Target, small ribosomal subunit protein bS20: MPNSKSAAKRMRSGIKRRERKTAVKSELKTLAKKLDKHLKGKAAPETQSAYRLLAKRLDQAARRGIIHPNAASRKKARLAKQLAALSS

Starting binder, a nanobody (VHH): QVQLQQSGGGLVQAGGSLRLSCAASGRTSSINPLGWFRQAPGKEREFVGGIYQIVNYTTYADSVRGRFTISRDDAKATVYLQMNSLKPEDTAVYYCATNIGSIGKIKESKLDIWGQGTQVTVSS

Predicted starting complex, target first:
């Protein structure tokens, strides 16, 4: 009886954790889509702010174990290349 | 007007550590990329590492990867080069550099503003 109650609590905690990770990953995808729209705006201040926000959220997600640190690093490398191309 | 003030160099034994500082004064320095370069006697200046500050992304030359780390202090407008496991081959004058109007590539020919240089000497 006590073991099955504790196991049920751990299962519910695991479901909540996966739901939070899914929500963060969805938010990251949404921010990336908004950034793609801003690329047509060249090096406008709004575009720079979008890059900064996405990079900050990637770092936060990596710290929380939601995405792998290497994935965050690869994405930021791509963002840096995009920024370098915009300022040509 | 943007100026870069360097500090933190000196003499250290092989295997030791030093931290170089590159403090920016003036406008907009936290937007622009910043690169670290070095020049040993009789050699051409070479890239060491750099930071794209908007996205907080650092990159390094192969010769220093894993030993050198770039970081920044947002409040002080300062970028640091932490140099660990120093070798006599790291002996050089170190420069930091940036530009005013570009968020582009960290490349010697693209950077307008240079620090004064800091001597680092690694004895065996």
């Amino acid at each position: 009886m006590p073991n099955s109650k504790s196991a049920a609590k751990r299962m519910r905690s695991g479901i909540k954790r996966r739901e939070r990770k899914t929500a963060v990953k969805s938010e990251l995808k949404t921010l990336a889509k908004k950034l793609d729209k801003h690329l047509k705006g060249k090096a406008a201040p709004e575009t720079q702010s979008a890059y900064r926000l996405l990079a900050k959220r990637l770092d936060q997600a990596a710290r929380r174990g939601i995405i792998h640190p290497n994935a965050a690093s690869r994405k930021k490398a791509r963002l840096a290349k995009q920024l370098a191309a915009l300022s040509s | 007007q943007v100026q870069l003030q360097q500090s933190g160099g000196g003499l250290v034994q092989a295997g030791g550590s030093l931290r170089l500082s590159c403090a920016a004064s003036g406008r907009t320095s936290s937007i622009n990329p910043l690169g670290w370069f070095r020049q040993a006697p009789g050699k051409e200046r070479e890239f060491v590492g750099g930071i794209y500050q908007i996205v907080n992304y650092t990159t390094y030359a192969d010769s220093v990867r894993g030993r050198f780390t770039i970081s920044r202090d947002d409040a002080k407008a300062t970028v640091y080069l932490q140099m660990n496991s120093l070798k006599p081959e790291d002996t050089a004058v170190y420069y930091c550099a940036t530009n005013i109007g570009s968020i582009g590539k960290i490349k010697e020919s693209k950077l307008d503003i240079w620090g004064q240089g800091t001597q680092v000497t690694v004895s065996s």

The site is a helical surface of the target on which nonpolar residues, including A55, L79, A80, L83 and A84, are bordered by the polar Q48, R52, K76 and S87. The starting binder reaches it through CDR2 (Y52 and I54 to Y57) and CDR3 (S102 to K105). Numbering is sequential along each chain and follows no antibody scheme, and all mutations are in the binder. Every structure and binding effect described here is a computed prediction and may be mistaken.

## Design 1: Y57F and S102F

Once Y57F and S102F are made, the predicted interaction with the target is severely undermined. In the starting binder, Y57 lies against target K76, A77 and A80, and S102 hydrogen-bonds to target S87. Both mutations remove a hydroxyl, and the second adds a bulky ring. The variant has no reliable placement on the target, and neither change can be singled out.

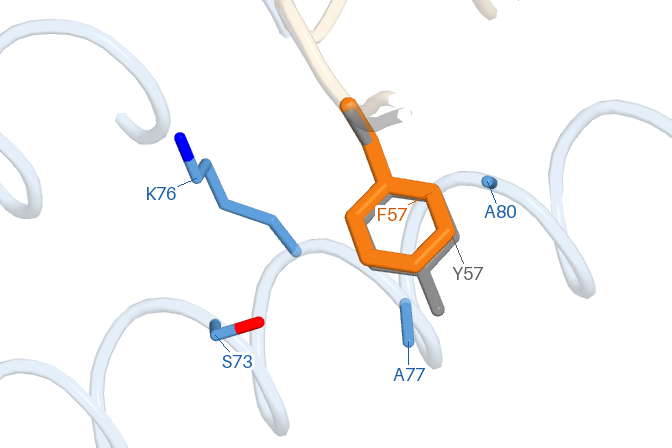
Y57F beside target S73, K76, A77 and A80, with the old side chain in gray, the new one in orange and target residues in blue. The close-ups each come from a single predicted structure, whose polar contacts are dashed; a bond that most other predictions lack is treated as absent in the text.

## Design 2: S30D and I103F

Judged against the running best, S30D with I103F confers essentially no change in predicted binding. Position 30, in CDR1, makes no lasting contact as either residue. F103 keeps the contacts of isoleucine with target Q48 and L83 and extends to L86, while binder Y52 gains target A84. The ring appears to fit, but the starting binder remains the running best.

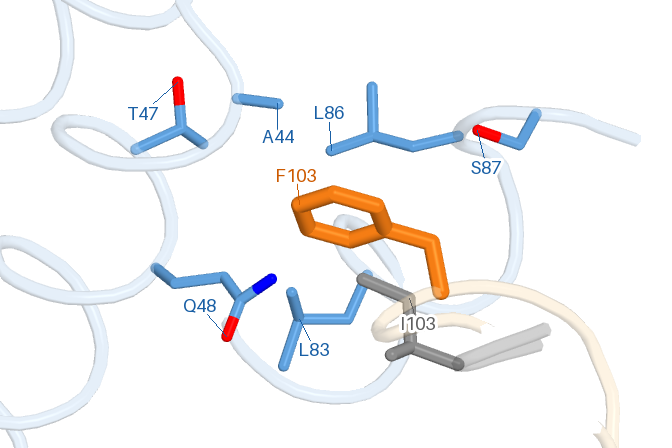
I103F among target A44, T47, Q48, L83, L86 and S87.

## Design 3: I54V and Y57L

Under I54V and Y57L, the predicted affinity moves sharply downward. Binder I54 rests against target Q48, R52 and L83, and valine shortens its reach. Leucine replaces the flat ring that covers target K76, A77 and A80. No dependable complex is obtained, perhaps because CDR2 offers less surface at both positions.

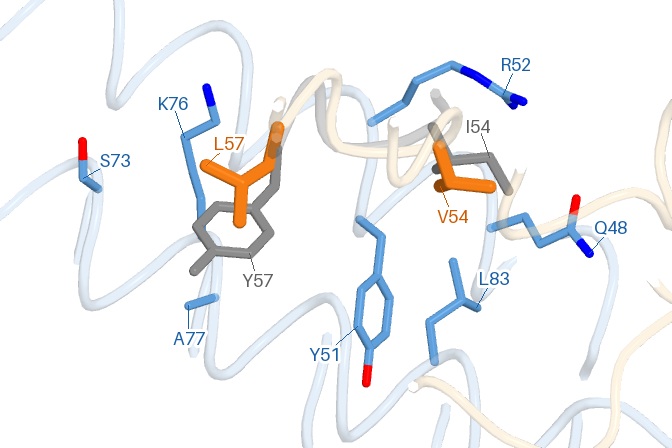
I54V and Y57L with target Q48, Y51, R52, K76, A77 and L83.

## Design 4: N56K and Y57F

Following N56K and Y57F, the binder is predicted to bind much more weakly. Binder N56 has a backbone hydrogen bond to target K76, a residue that Y57 also touches. A lysine at 56 might be repelled by K76, although the acidic target D59 is also nearby. The variant's position is too uncertain to test that idea.

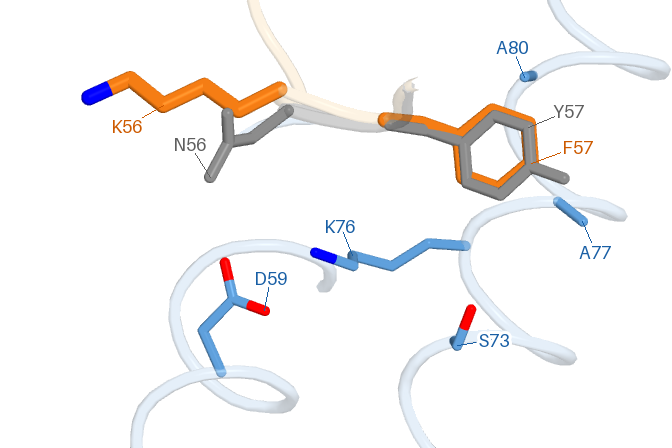
N56K and Y57F laid onto the earlier pose, near target D59, K76, A77 and A80.

## Design 5: I103W and G104L

Once I103W and G104L are made, the modelled interaction is greatly weakened. Binder I103 contacts target Q48 and L83, and G104 makes a backbone hydrogen bond to target S87. Tryptophan is larger than the phenylalanine tolerated in design 2, and leucine adds a side chain where the backbone approaches the helix. Crowding at either position could explain why no clear binding mode emerges.

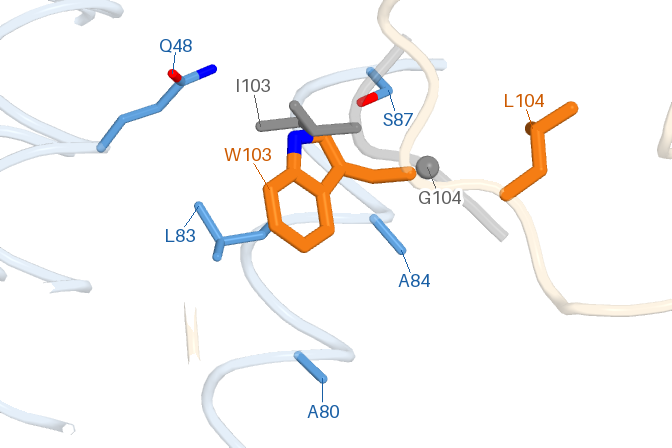
I103W and G104L beside target Q48, A80, L83, A84 and S87.

## Design 6: Y52R and G104Q

Judged against the running best, Y52R with G104Q confers greatly diminished predicted binding. Binder Y52 covers target A80, a small nonpolar surface that offers arginine no charge partner. Glutamine again replaces the glycine bonded to target S87. Either mismatch is plausible, as the variant cannot be placed reliably.

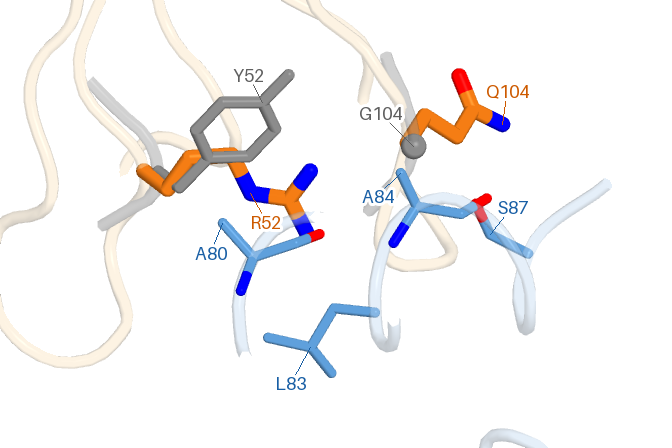
Y52R and G104Q laid onto the earlier pose, near target A80, L83, A84 and S87.

## Design 7: I54K and N56K

Under I54K and N56K, the computed affinity falls steeply. The lysines replace an isoleucine touching target R52 and L83 and an asparagine bonded to target K76. Each thus adds positive charge beside a basic residue, and one removes a nonpolar partner for L83. Repulsion is a reasonable inference, though there is no trustworthy complex to confirm it.

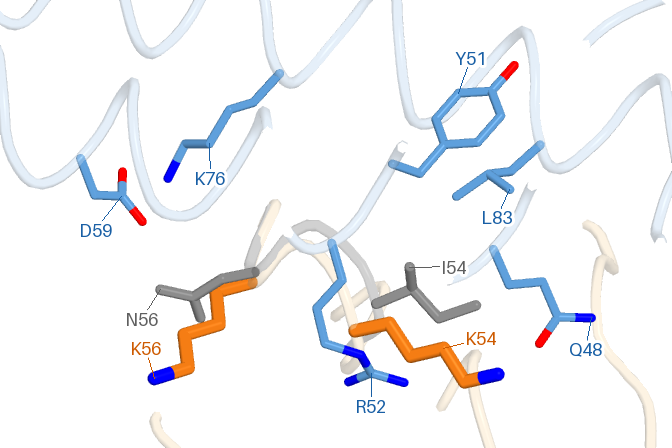
I54K and N56K laid onto the earlier pose, near target R52, D59, K76 and L83.

## Design 8: N56D and S102Y

Following N56D and S102Y, the binder is expected to bind far more weakly. Aspartate keeps the shape of the asparagine bonded to target K76 but adds negative charge, and tyrosine replaces the small serine bonded to target S87. The variant settles into no definite pose. As in design 1, a ring at 102 is present, but its effect is not isolated.

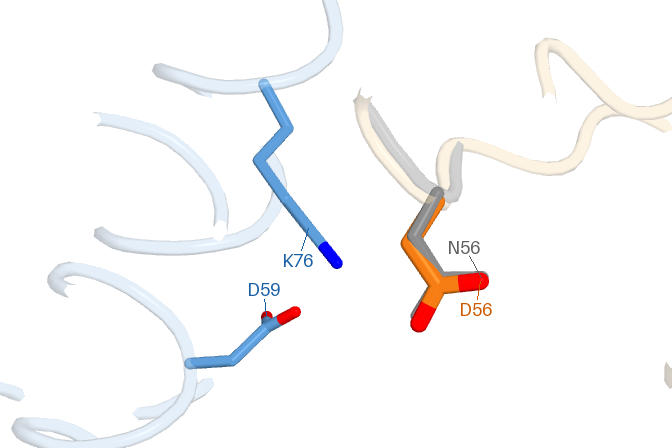
N56D laid onto the earlier pose, near target D59 and K76.

## Design 9: Y57F and I103T

Once Y57F and I103T are made, the predicted interaction is strongly undermined. Position 57 keeps its ring, whereas 103 becomes smaller and more polar where isoleucine meets target Q48 and L83. Poorer coverage of L83 could be responsible, but the new contacts cannot be resolved.

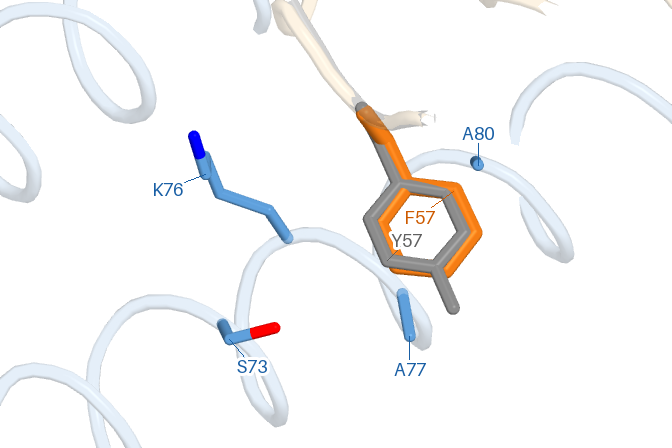
Y57F laid onto the earlier pose, near target S73, K76, A77 and A80.

## Design 10: I31T and Y52T

Judged against the running best, I31T with Y52T confers much poorer predicted binding. Binder I31, in CDR1, only grazes target Q48 and R52, while binder Y52 sits on target A80. No credible arrangement is found. Losing the ring at 52 seems the likelier cause, since it makes the firmer contact.

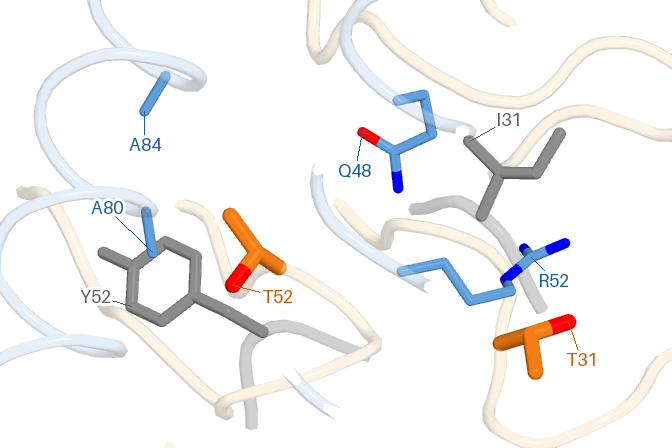
I31T and Y52T beside target Q48, R52, A80 and A84.

## Design 11: I31T and I103F

Under I31T and I103F, the predicted affinity moves upward. Where isoleucine made only glancing contact, T31 rests against target Q48 and hydrogen-bonds to it, as suits a hydroxyl facing an amide. F103 adds target A43 and L86 to Q48 and L83. Binder Y52 also gains target A84, and G104 forms a backbone-to-backbone hydrogen bond with target L83.

Comparison with design 2 suggests that T31 matters, although it may need F103 alongside it. Both mutations are carried forward in the new running best.

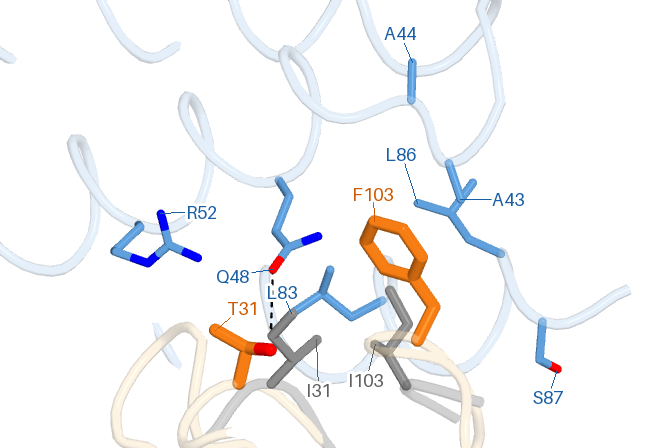
I31T and I103F among target A43, Q48, R52, L83, L86 and S87.

## Design 12: N56D and S102F

Following N56D and S102F, the binder is predicted to bind more strongly. Binder S102, which in the running best hydrogen-bonds to target Q48, gives way to a ring lying against target T47, Q48, Y51 and L83. D56 keeps the backbone bond to target K76, though it sits close to the like charge of target D59. Binder Y52 gains target L83, and F103 trades target Q48 for S87, while binder V55 and K105 lose their hold on target A80 and A84, respectively.

Broader nonpolar contact may outweigh these costs. Each mutation appeared in a weaker variant of the starting binder (designs 1 and 8), so the surrounding residues seem to matter. Both are carried forward.

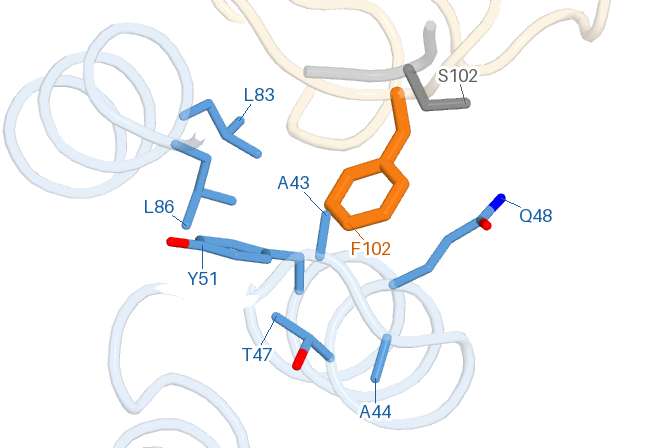
S102F among target T47, Q48, Y51, L83 and L86.

## Design 13: Y57F and G101R

Once Y57F and G101R are made, the predicted interaction is strengthened. F57 touches target K76, A77 and A80 just as tyrosine did, and position 101 in CDR3 has no stable contact before or after. The contacts do not explain the gain. The hydroxyl at 57 appears dispensable here, so the losses in designs 1, 4 and 9 may reflect the accompanying mutations or the earlier background. Both changes join the running best.

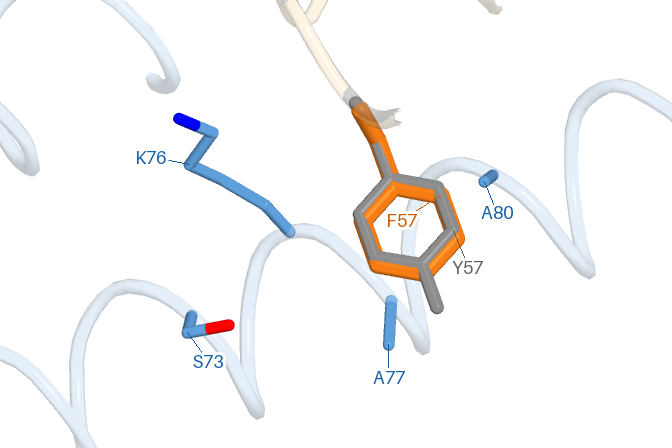
Y57F beside target S73, K76, A77 and A80.

## Design 14: T31S and F57E

Judged against the running best, T31S with F57E confers sharply diminished predicted binding. Serine keeps the hydroxyl with which T31 bonds to target Q48, but lacks its methyl group. Glutamate could in principle pair with target K76, yet it gives up the ring covering K76, A77 and A80. The binder is no longer placed with any certainty, suggesting that this patch favors a ring over a complementary charge, though T31S may contribute.

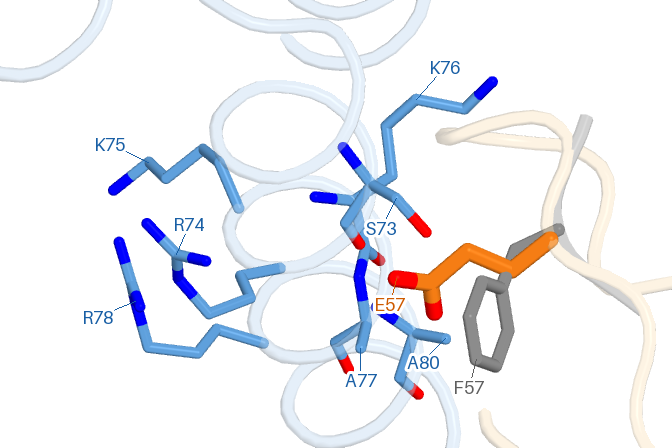
F57E laid onto the earlier pose, near target R74, K75, K76, A77, R78 and A80.

## Design 15: Q53L and K105R

Under Q53L and K105R, the modelled affinity drops substantially. Position 53 in CDR2 makes no persistent contact as either residue, and R105 only brushes target A84, as lysine did. The hydrogen bond from binder T31 to target Q48 is lost. This points to an indirect effect on the loops, but the contacts hardly account for so large a decline.

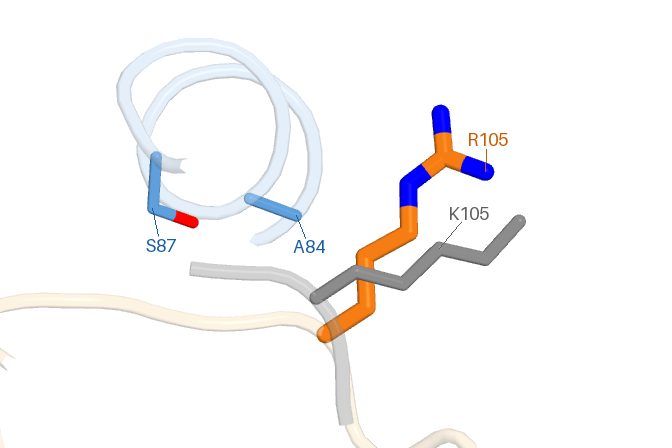
K105R beside target A84 and S87.

## Design 16: V55Y and K105L

Following V55Y and K105L, the binder is predicted to bind far more weakly. Binder V55 nestles among target Y51, A55, L79 and L83, whereas K105 is marginal to the interface. Tyrosine may be too large for that nonpolar recess. The variant has no well-defined pose, and a role for K105L cannot be excluded.

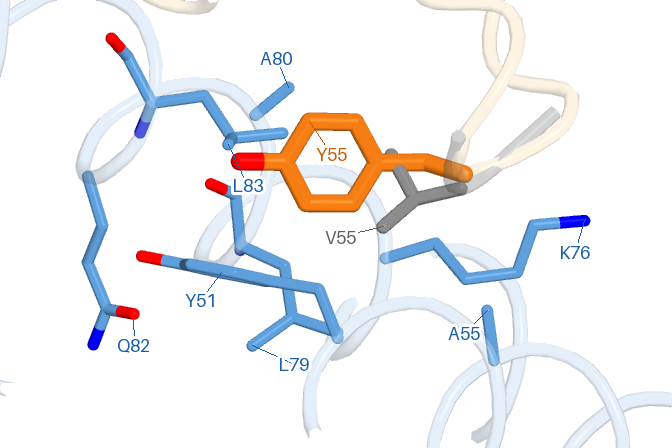
V55Y laid onto the earlier pose, near target Y51, A55, L79 and L83.

## The resulting binder

Design 13 is the overall best, carrying I31T, N56D, Y57F, G101R, S102F and I103F. Its interface is modelled with confidence, and its predicted binding is far better than that of the starting binder.

Final sequence: QVQLQQSGGGLVQAGGSLRLSCAASGRTSSTNPLGWFRQAPGKEREFVGGIYQIVDFTTYADSVRGRFTISRDDAKATVYLQMNSLKPEDTAVYYCATNIRFFGKIKESKLDIWGQGTQVTVSS

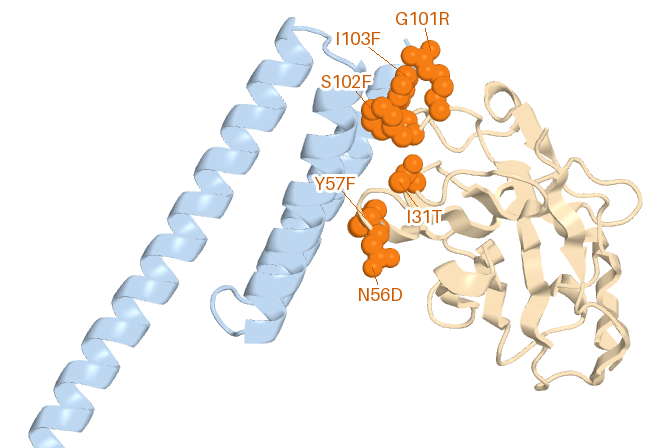
The whole final complex, with the target in pale blue, the binder in pale orange and side chains that differ from the start as orange spheres.

The predictions favor a largely nonpolar interface centred on target L83, which binder Y52, I54, V55, F102 and F103 all touch. In CDR2, they favor aromatic rings at 52 and 57 over the target's alanines, isoleucine at 54 and a compact aliphatic residue at 55. In CDR3, they favor phenylalanine at 103 reaching target L86 and, once T31 and F103 are present, phenylalanine at 102 against target T47, Q48 and Y51. Hydrogen bonds complete the interface: binder T31 to target Q48, and backbone bonds from binder D56 to target K76 and from binder G104 to target L83.

The predictions disfavor lysine at binder positions 54 and 56, loss of the ring at 52 or 57, a bulky residue at 55, tryptophan or threonine at 103, and replacement of G104. Even Q53 and K105, which make little contact, are not safely changed together. Because every mutation was made as part of a pair, these preferences are inferences and may depend on the rest of the binder.